User: Which surface of the target does this minibinder cover? The target is a DUF3630 family protein from Pseudomonas, possibly just one domain of it.

Target sequence: MAIEKMHSGHSCLSLSAEVDWEGFPRYAEIILGLLGGTVTSKSDAVDVRVWDVQIKGEAFFLAYEDFPSMVGLESKSAKGDALIEGFLSVLSQSSQS

Starting binder: GPSFTKEVSAEIVRIFREIGREPNGGDAYKVYYQFLRKRIRKKIEGSSPEEVRQQLQELREMPPDLTINVKIQILEELLEELLNQ

Computed backbone of the complex, before any changes:
Amino acid sequence: MAIEKMHSGHSCLSLSAEVDWEGFPRYAEIILGLLGGTVTSKSDAVDVRVWDVQIKGEAFFLAYEDFPSMVGLESKSAKGDALIEGFLSVLSQSSQS
Amino acid sequence: GPSFTKEVSAEIVRIFREIGREPNGGDAYKVYYQFLRKRIRKKIEGSSPEEVRQQLQELREMPPDLTINVKIQILEELLEELLNQ
């Protein structure tokens, strides 16, 4: 897992690439359960799924790409950028367990 | 060409290795585009023009980024092919 700055200038937390199209909803449920977030809307098209999520009062994109296979959690704001650091910490500890 | 994440860049290197060519900046985007187009064509196989238009509308409503824009361009081309069959 790593944090990258996207072209938007906002942070994206790159998550595991072991998820496929059909597995993304369950994976999203697990990630959001660990972070205390909820899905606010879903947008699925051809080979990409971009779900709007809310975590700790801030909006993010939880996105699946088919090619290359990956899931990312992308911030929409400076507050979201700051929260991403904490999310990396939480998810890294959970994966080590 | 679009900026690539580490994951996209690694996939491009994997594609060049598969076809037996050395990566270079000018060819990287074209190879990525060709492979992505091939994958998307398979995903929309059997779709009607109206179904492709619905997919295009959904993509256009997503957050703008370089990979989404590439997918839009690909679907626009494939839609034109469907309409000219």

Reply: It covers the target's strand and loop residues from Ser43 to Val50, and a loop carrying Asp66, Phe67 and Pro68. Hydrophobic side chains there sit beside acidic ones, including Asp47 and Glu65. All structures and binding outcomes here are computed, and none is measured.

User: Take the binder mutant Arg17Lys/Glu18Gln. Both positions are in helix 2, and neither holds a steady contact.

Reply: The modelled interaction gets stronger, making this the running best. Lys17 forms a salt bridge with the target's Glu65 and a backbone hydrogen bond with His7, while Gln18 grazes Glu4 through His7. Removing a negative charge near Glu4 may help, though the swaps share the credit.

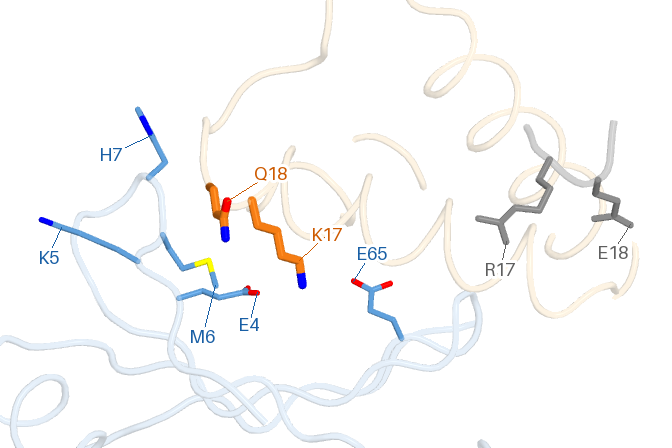
Arg17Lys/Glu18Gln near target Glu4 through His7 and Glu65, with old side chains gray, new ones orange and target residues blue. Dashes in these pictures mark polar contacts in a single prediction; the text counts only contacts that most of the models share.

User: What about Ile40Phe/Ile68Ser? Ile40 in helix 3 rests against the target's Val46 and Asp47, and Ile68 in helix 5 against Val48.

Reply: Predicted binding is greatly reduced. Phe40 keeps the same partners, but Ser68 loses Val48 and the binder shifts. Serine is probably too small and polar to cover that valine, and the bulkier ring may contribute.

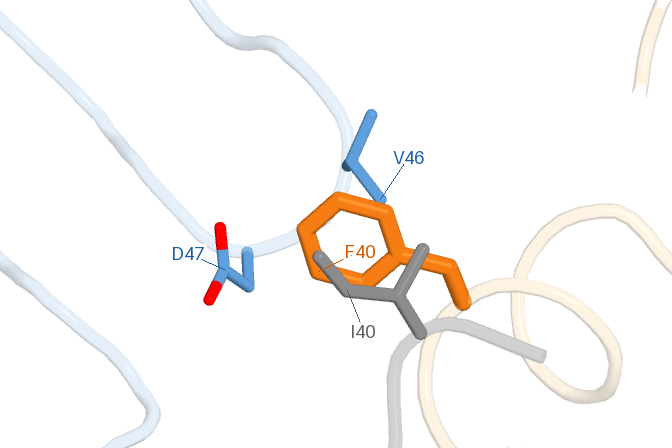
Ile40Phe beside target Val46 and Asp47.

User: And Lys17Tyr/Met62Phe? Lys17 has its links to Glu65 and His7, while Met62, in a loop, lies across the target's Ser43, Asp44, Ala45, Val48 and Val50.

Reply: The pair is predicted to be very harmful. Tyr17 holds neither link, and Phe62 keeps most of methionine's contacts. Losing the charge pair is a plausible cause, but the rigid ring at 62 could also matter.

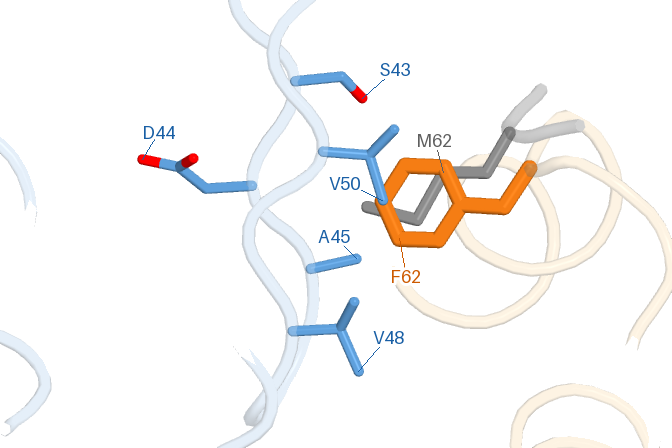
Met62Phe against target Ser43, Asp44, Ala45, Val48 and Val50.

User: How does Ser9Met/Arg39Ile fare? Loop residue Ser9 touches the target's Phe67 and Pro68. Arg39 in helix 3 leans on Phe67 and pairs with Asp66.

Reply: The modelled interaction gets much weaker, and the binder cannot be placed reliably. Isoleucine cannot replace arginine's salt bridge, and methionine may crowd the target loop, but both explanations are inferences.

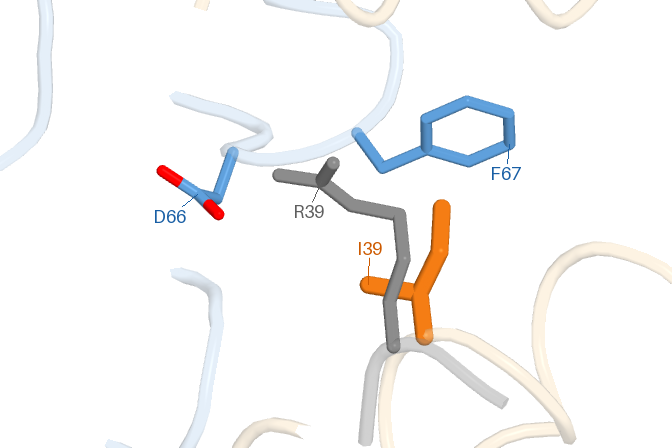
Arg39Ile laid onto the earlier pose, by target Asp66 and Phe67.

User: What does Glu22Pro do? Glu22 is a loop residue with no lasting target contact.

Reply: It is predicted to be helpful and joins the running best. Pro22 also stays off the target, but the binder's Gln18 gains a backbone hydrogen bond with His7, and its Thr67 meets Glu65. Proline may stiffen the loop after helix 2, or shedding a negative charge may suit this acidic target.

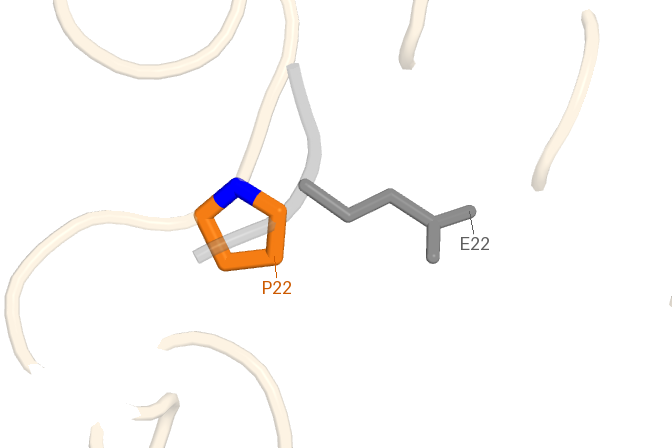
Glu22Pro, with no target residue close enough to be drawn.

User: Consider Ile19Asn/Ile40Leu. Ile19 in helix 2 hydrogen-bonds to the target's His7 through its backbone, and Ile40 touches Val46 and Asp47.

Reply: Predicted binding is reduced. Leu40 retains both partners, whereas Asn19 only brushes His7, and the binder's Ala10 loses Met70. The polar asparagine may unsettle helix 2, although this mutant cannot separate the swaps.

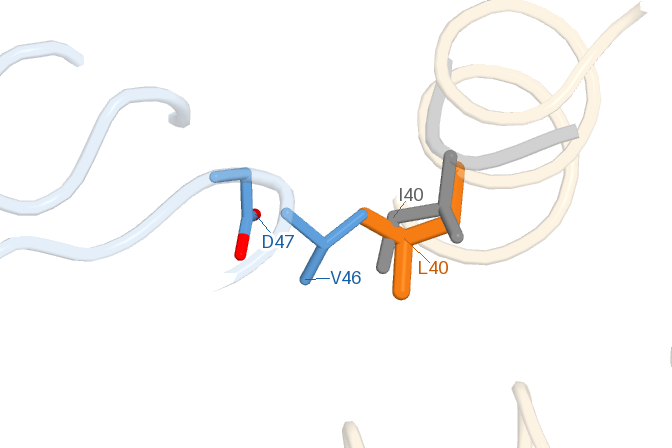
Ile40Leu next to target Val46 and Asp47.

User: What about Lys43Ala alone? This helix 3 lysine lies along the target's Val46, Asp47 and Asp66, forming a salt bridge with the last.

Reply: That swap is predicted to be very harmful, leaving no dependable binding arrangement. Alanine removes both the long carbon chain and the positive charge, which probably suit a valine flanked by acids.

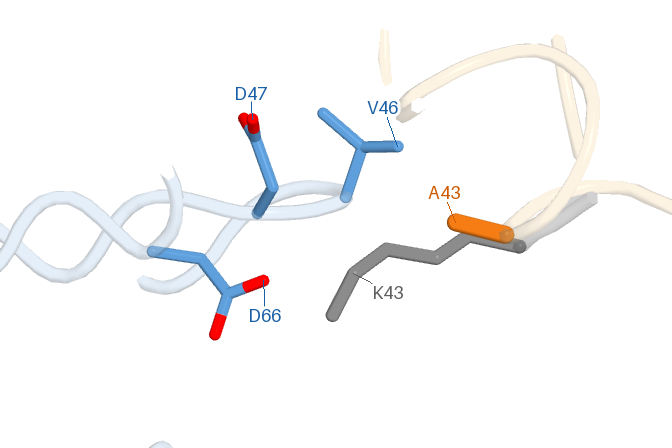
Lys43Ala laid onto the earlier pose, near target Val46, Asp47 and Asp66.

User: And Gln18Val/Lys71Met? Gln18 hydrogen-bonds to the target's Glu4 and the backbone of His7. Lys71 in helix 5 touches Val48 and pairs with Asp47 and Glu65.

Reply: Predicted binding is sharply reduced, and the binder's position becomes uncertain. Methionine keeps much of lysine's length but cannot offset those acids, and valine has no side-chain hydrogen bond to offer Glu4. Either loss could be responsible.

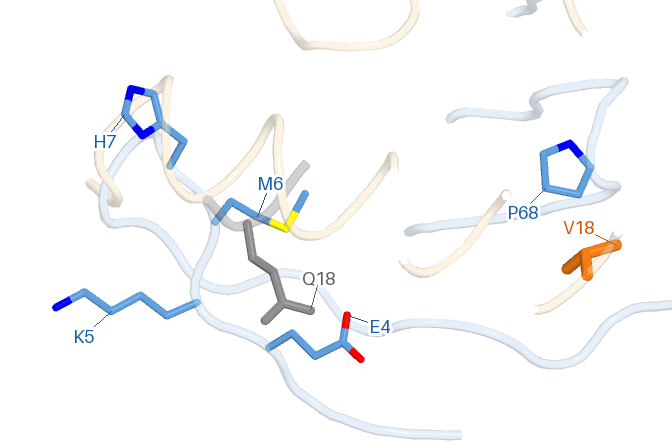
Gln18Val laid onto the earlier pose, near target Glu4 through His7 and Pro68.

User: What happens with Ile68Gln, at the helix 5 position that covers the target's Val48?

Reply: The modelled interaction gets far weaker. Gln68 lets go of Val48, and the binder's Gln18 and Ile19 lose their bonds to His7. Serine also lost Val48, so this position seems to need a hydrophobic side chain, with size alone insufficient.

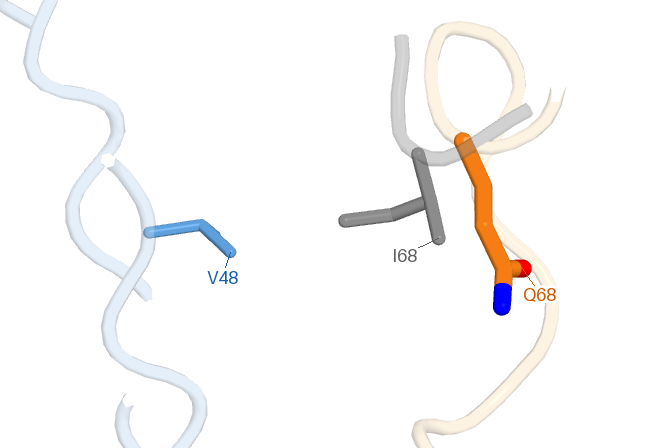
Ile68Gln beside target Val48.

User: Try Ser9Ala/Ile19Gln/Met62Phe. Ser9 now just skims the target's Pro68, Ile19 bonds to His7, and Met62 spans Ser43, Asp44, Val48 and Val50.

Reply: Together they are predicted to be harmful. Ala9 meets Phe67 and Pro68, Gln19 keeps the backbone bond, and Phe62 adds Ala45. The binder's Ala10 loses Met70 and its Thr67 loses Glu65, but the contacts do not single out a culprit.

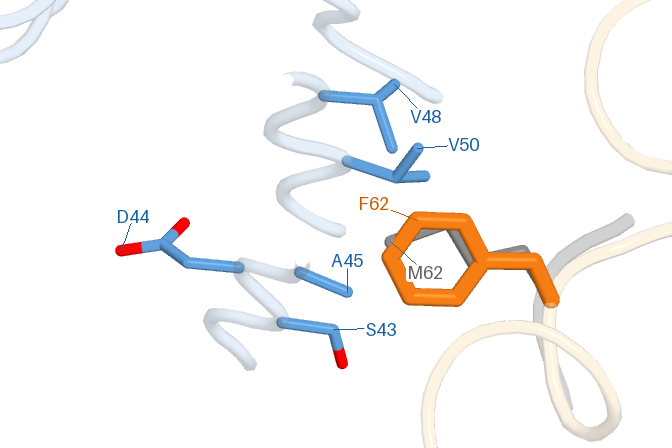
Met62Phe over target Ser43, Asp44, Ala45, Val48 and Val50.

User: How about Gln18Gly/Phe35His/Lys43Ala? Gln18 bonds to the target's Glu4 and His7, Phe35 in helix 3 sits against Phe67, and Lys43 reaches Val46, Asp47 and Asp66.

Reply: Predicted binding is heavily reduced. The binder docks differently, with Gly18 grazing Met6, His35 off the target and Ala43 against Pro68. Lys43Ala was already predicted to be very harmful alone, so this says little about the other swaps.

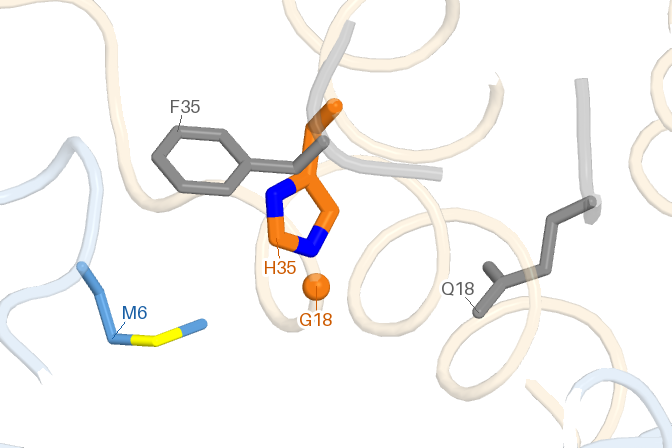
Gln18Gly/Phe35His with target Met6, the old binder laid onto the new pose.

User: What of Val13Lys/Tyr32Met/Met62Ala? Val13 in helix 2 touches the target's Pro68 and Met70, Tyr32 in helix 3 touches Phe67, and Met62 covers the patch around Val48 and Val50.

Reply: The modelled interaction gets much weaker, with no trustworthy placement. The mutant puts a charge at a hydrophobic contact, removes a ring beside Phe67 and shortens the side chain over the valines. Any of these might be costly.

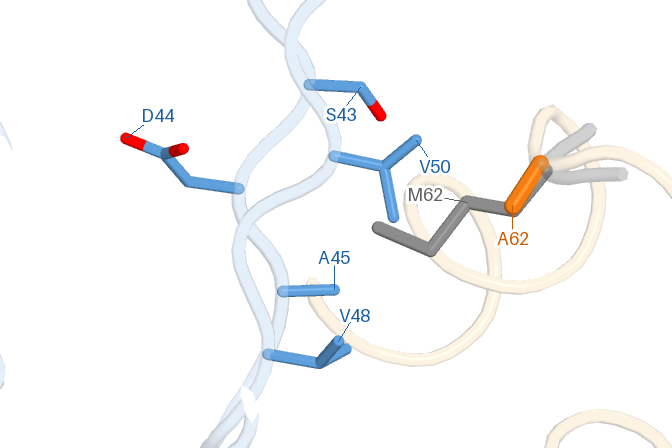
Met62Ala laid onto the earlier pose, by target Ser43, Asp44, Ala45, Val48 and Val50.

User: And Gln55Tyr? Gln55 in helix 4 hydrogen-bonds to the backbone of the target's Val46.

Reply: This one is predicted to be strongly harmful. The binder adopts another orientation, with Tyr55 against Phe67. Glutamine's slender amide probably fits the Val46 backbone in a way the large ring cannot.

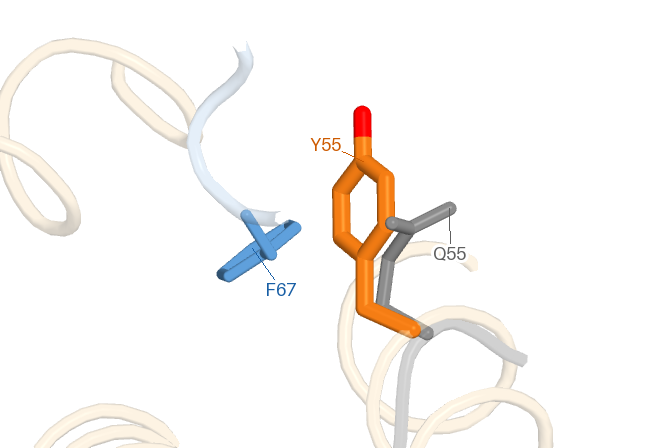
Gln55Tyr with target Phe67, the old binder laid onto the new pose.

User: Take Ala10Val/Leu36Tyr. Ala10 in helix 2 nestles against the target's Pro68 and Met70, and Leu36 in helix 3 against Phe67.

Reply: Predicted binding is greatly reduced. Tyr36 hydrogen-bonds to Glu65 and the Phe67 backbone, but Val10 keeps only Pro68, and other helix 2 residues lose Met70, Met6 and His7. The larger side chains may push that helix away, outweighing the new bonds.

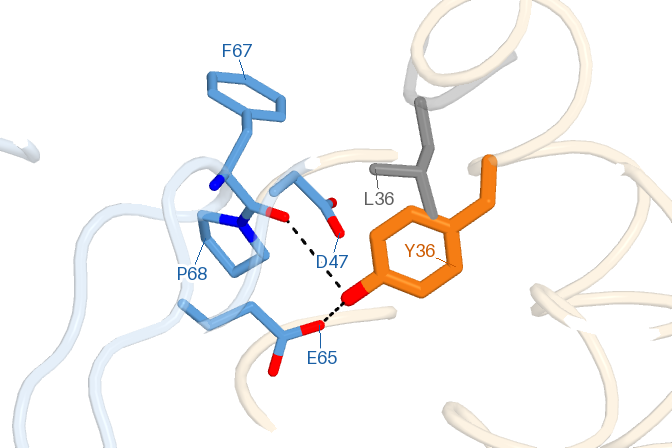
Leu36Tyr among target Asp47, Glu65, Phe67 and Pro68.

User: What about Gln18Ile/Leu36Val? Gln18 bonds to the target's Glu4 and His7, and Leu36 supports Phe67.

Reply: The modelled interaction gets weaker. Ile18 keeps the His7 backbone bond and still touches Glu4, but no longer hydrogen-bonds to it. Val36 hardly reaches Phe67 or Asp47. The lost bond and the looser fit could both contribute.

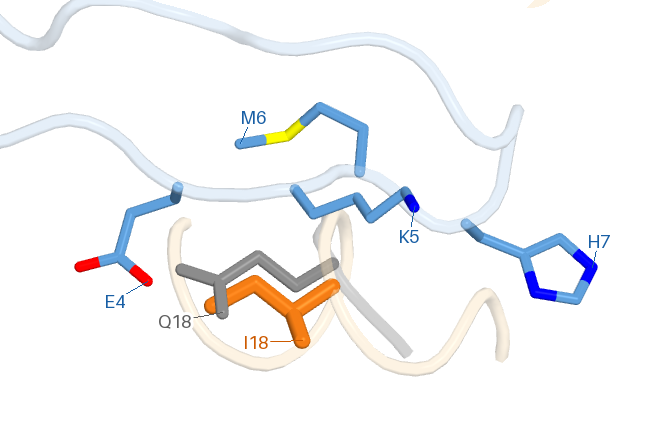
Gln18Ile alongside target Glu4, Lys5, Met6 and His7.

User: And Phe4Gln/Tyr32Phe? Phe4 in helix 1 has no regular target partner, while Tyr32 rests on Phe67.

Reply: Predicted binding is essentially unchanged, and the running best stays as it is. Gln4 remains off the target and Phe32 still meets Phe67, suggesting that the tyrosine hydroxyl is dispensable.

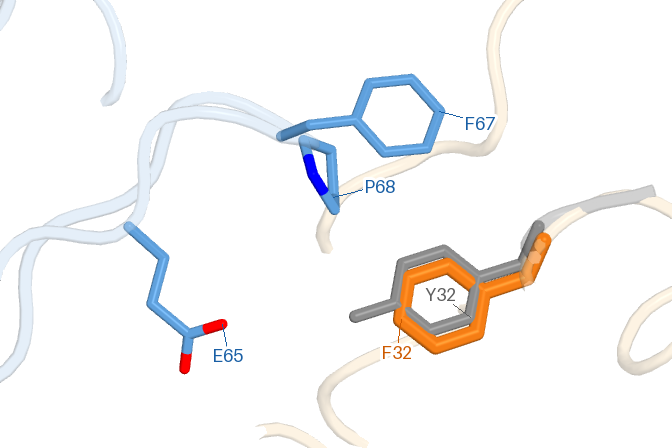
Tyr32Phe near target Glu65, Phe67 and Pro68.

User: How does Gly1Asn/Val31Leu/Ile40Leu do? Gly1 at the chain's start and Val31 in helix 3 do not engage the target, and Ile40 touches Val46 and Asp47.

Reply: Predicted binding is improved, and all three swaps enter the running best. Asn1 and Leu31 stay off the target, and Leu40 keeps the same partners. The binder's Val8 gains Phe67, while Lys43 loses its salt bridge with Asp66, so that bridge appears nonessential. Subtle repacking of helix 3 may help, but the contacts do not clearly explain the gain.

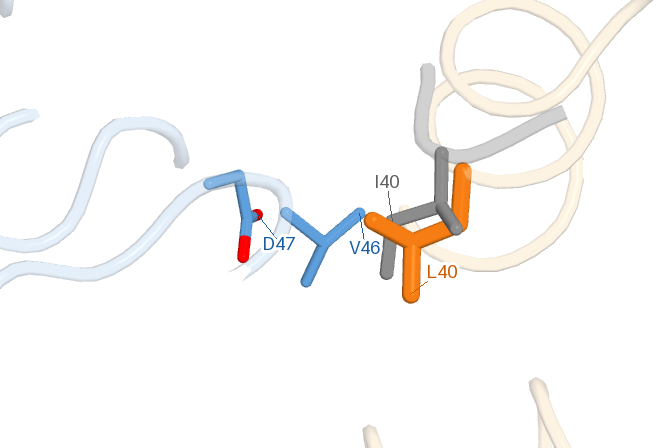
Ile40Leu against target Val46 and Asp47.

User: What does Ile19Asn do by itself on this background? Ile19 has its backbone bond to the target's His7.

Reply: It is predicted to be very harmful. Asn19 keeps that bond, yet the binder's Val8 loses Phe67, Ala10 loses Met70 and Arg14 loses the target's Ser14, despite new contacts from Lys6 and Ser9. Isoleucine's hydrophobic side chain may hold helix 2 in position, which would fit the earlier asparagine and glutamine mutants.

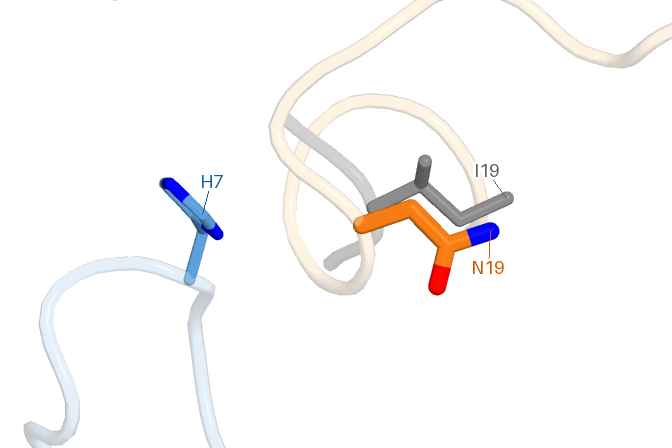
Ile19Asn beside target His7.

User: And Phe4Ile/Ile19Asn/Lys38Glu? Phe4 in helix 1 and Lys38 in helix 3 lack stable target contacts, and Ile19 bonds to His7.

Reply: The modelled interaction gets far weaker. Ile4 brushes Phe67, Glu38 stays off the target and Asn19 retains the backbone bond, while the binder's Val8 and Arg14 again lose their contacts with Phe67 and Ser14. Ile19Asn could account for the drop, and its companions do not rescue it.

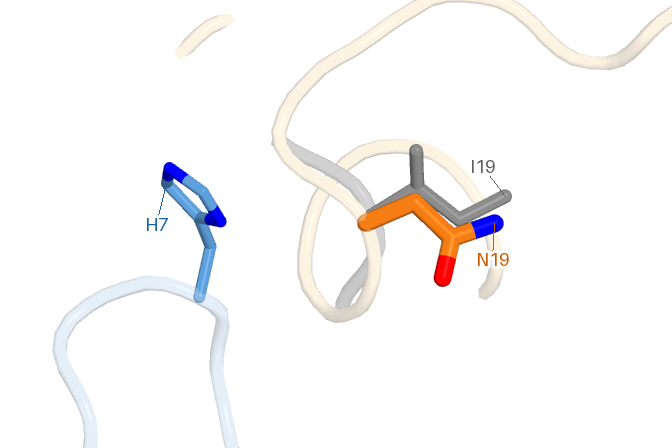
Ile19Asn next to target His7.

User: Which design comes out best overall?

Reply: It is the one carrying Gly1Asn/Arg17Lys/Glu18Gln/Glu22Pro/Val31Leu/Ile40Leu. Its predicted binding is greatly improved over the start, and its interface is modelled with confidence.

Final binder: NPSFTKEVSAEIVRIFKQIGRPPNGGDAYKLYYQFLRKRLRKKIEGSSPEEVRQQLQELREMPPDLTINVKIQILEELLEELLNQ

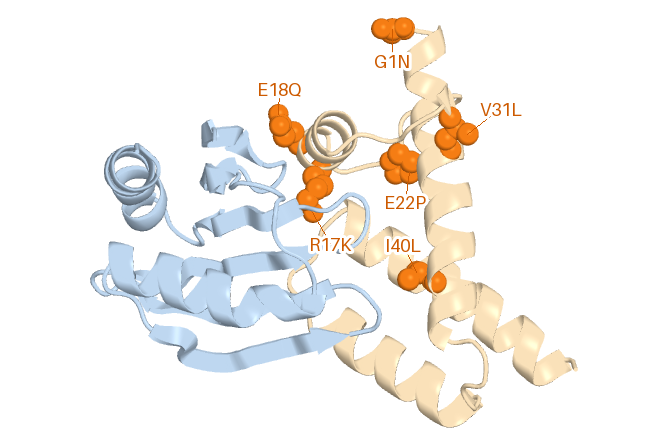
The final complex, with the target pale blue, the binder pale orange and side chains that differ from the start as orange spheres.

User: So what does this target want from a binder?

Reply: The predictions favor hydrophobic cover for two patches. The target's Phe67, Pro68 and Met70 take the binder's small Ala10 and Val13, rings at 32 and 35, and Leu36. Its Val46, Val48 and Val50 take Leu40, Leu59, Met62, Pro63 and Ile68.

Around those patches, they favor long, positive binder side chains at 17, 39, 43 and 71, facing the target's Asp47, Glu65 and Asp66. They also favor Gln55 at the Val46 backbone, Gln18 and Ile19 along the stretch from Glu4 to His7, and proline in the loop at 22.

The clearest things to avoid, each predicted to be harmful alone, are Ile19Asn, Lys43Ala, Gln55Tyr and Ile68Gln. Resizing Leu36 or Met62 and removing the charges at 17, 39 or 71 also look unfavorable, though that evidence comes only from combined swaps.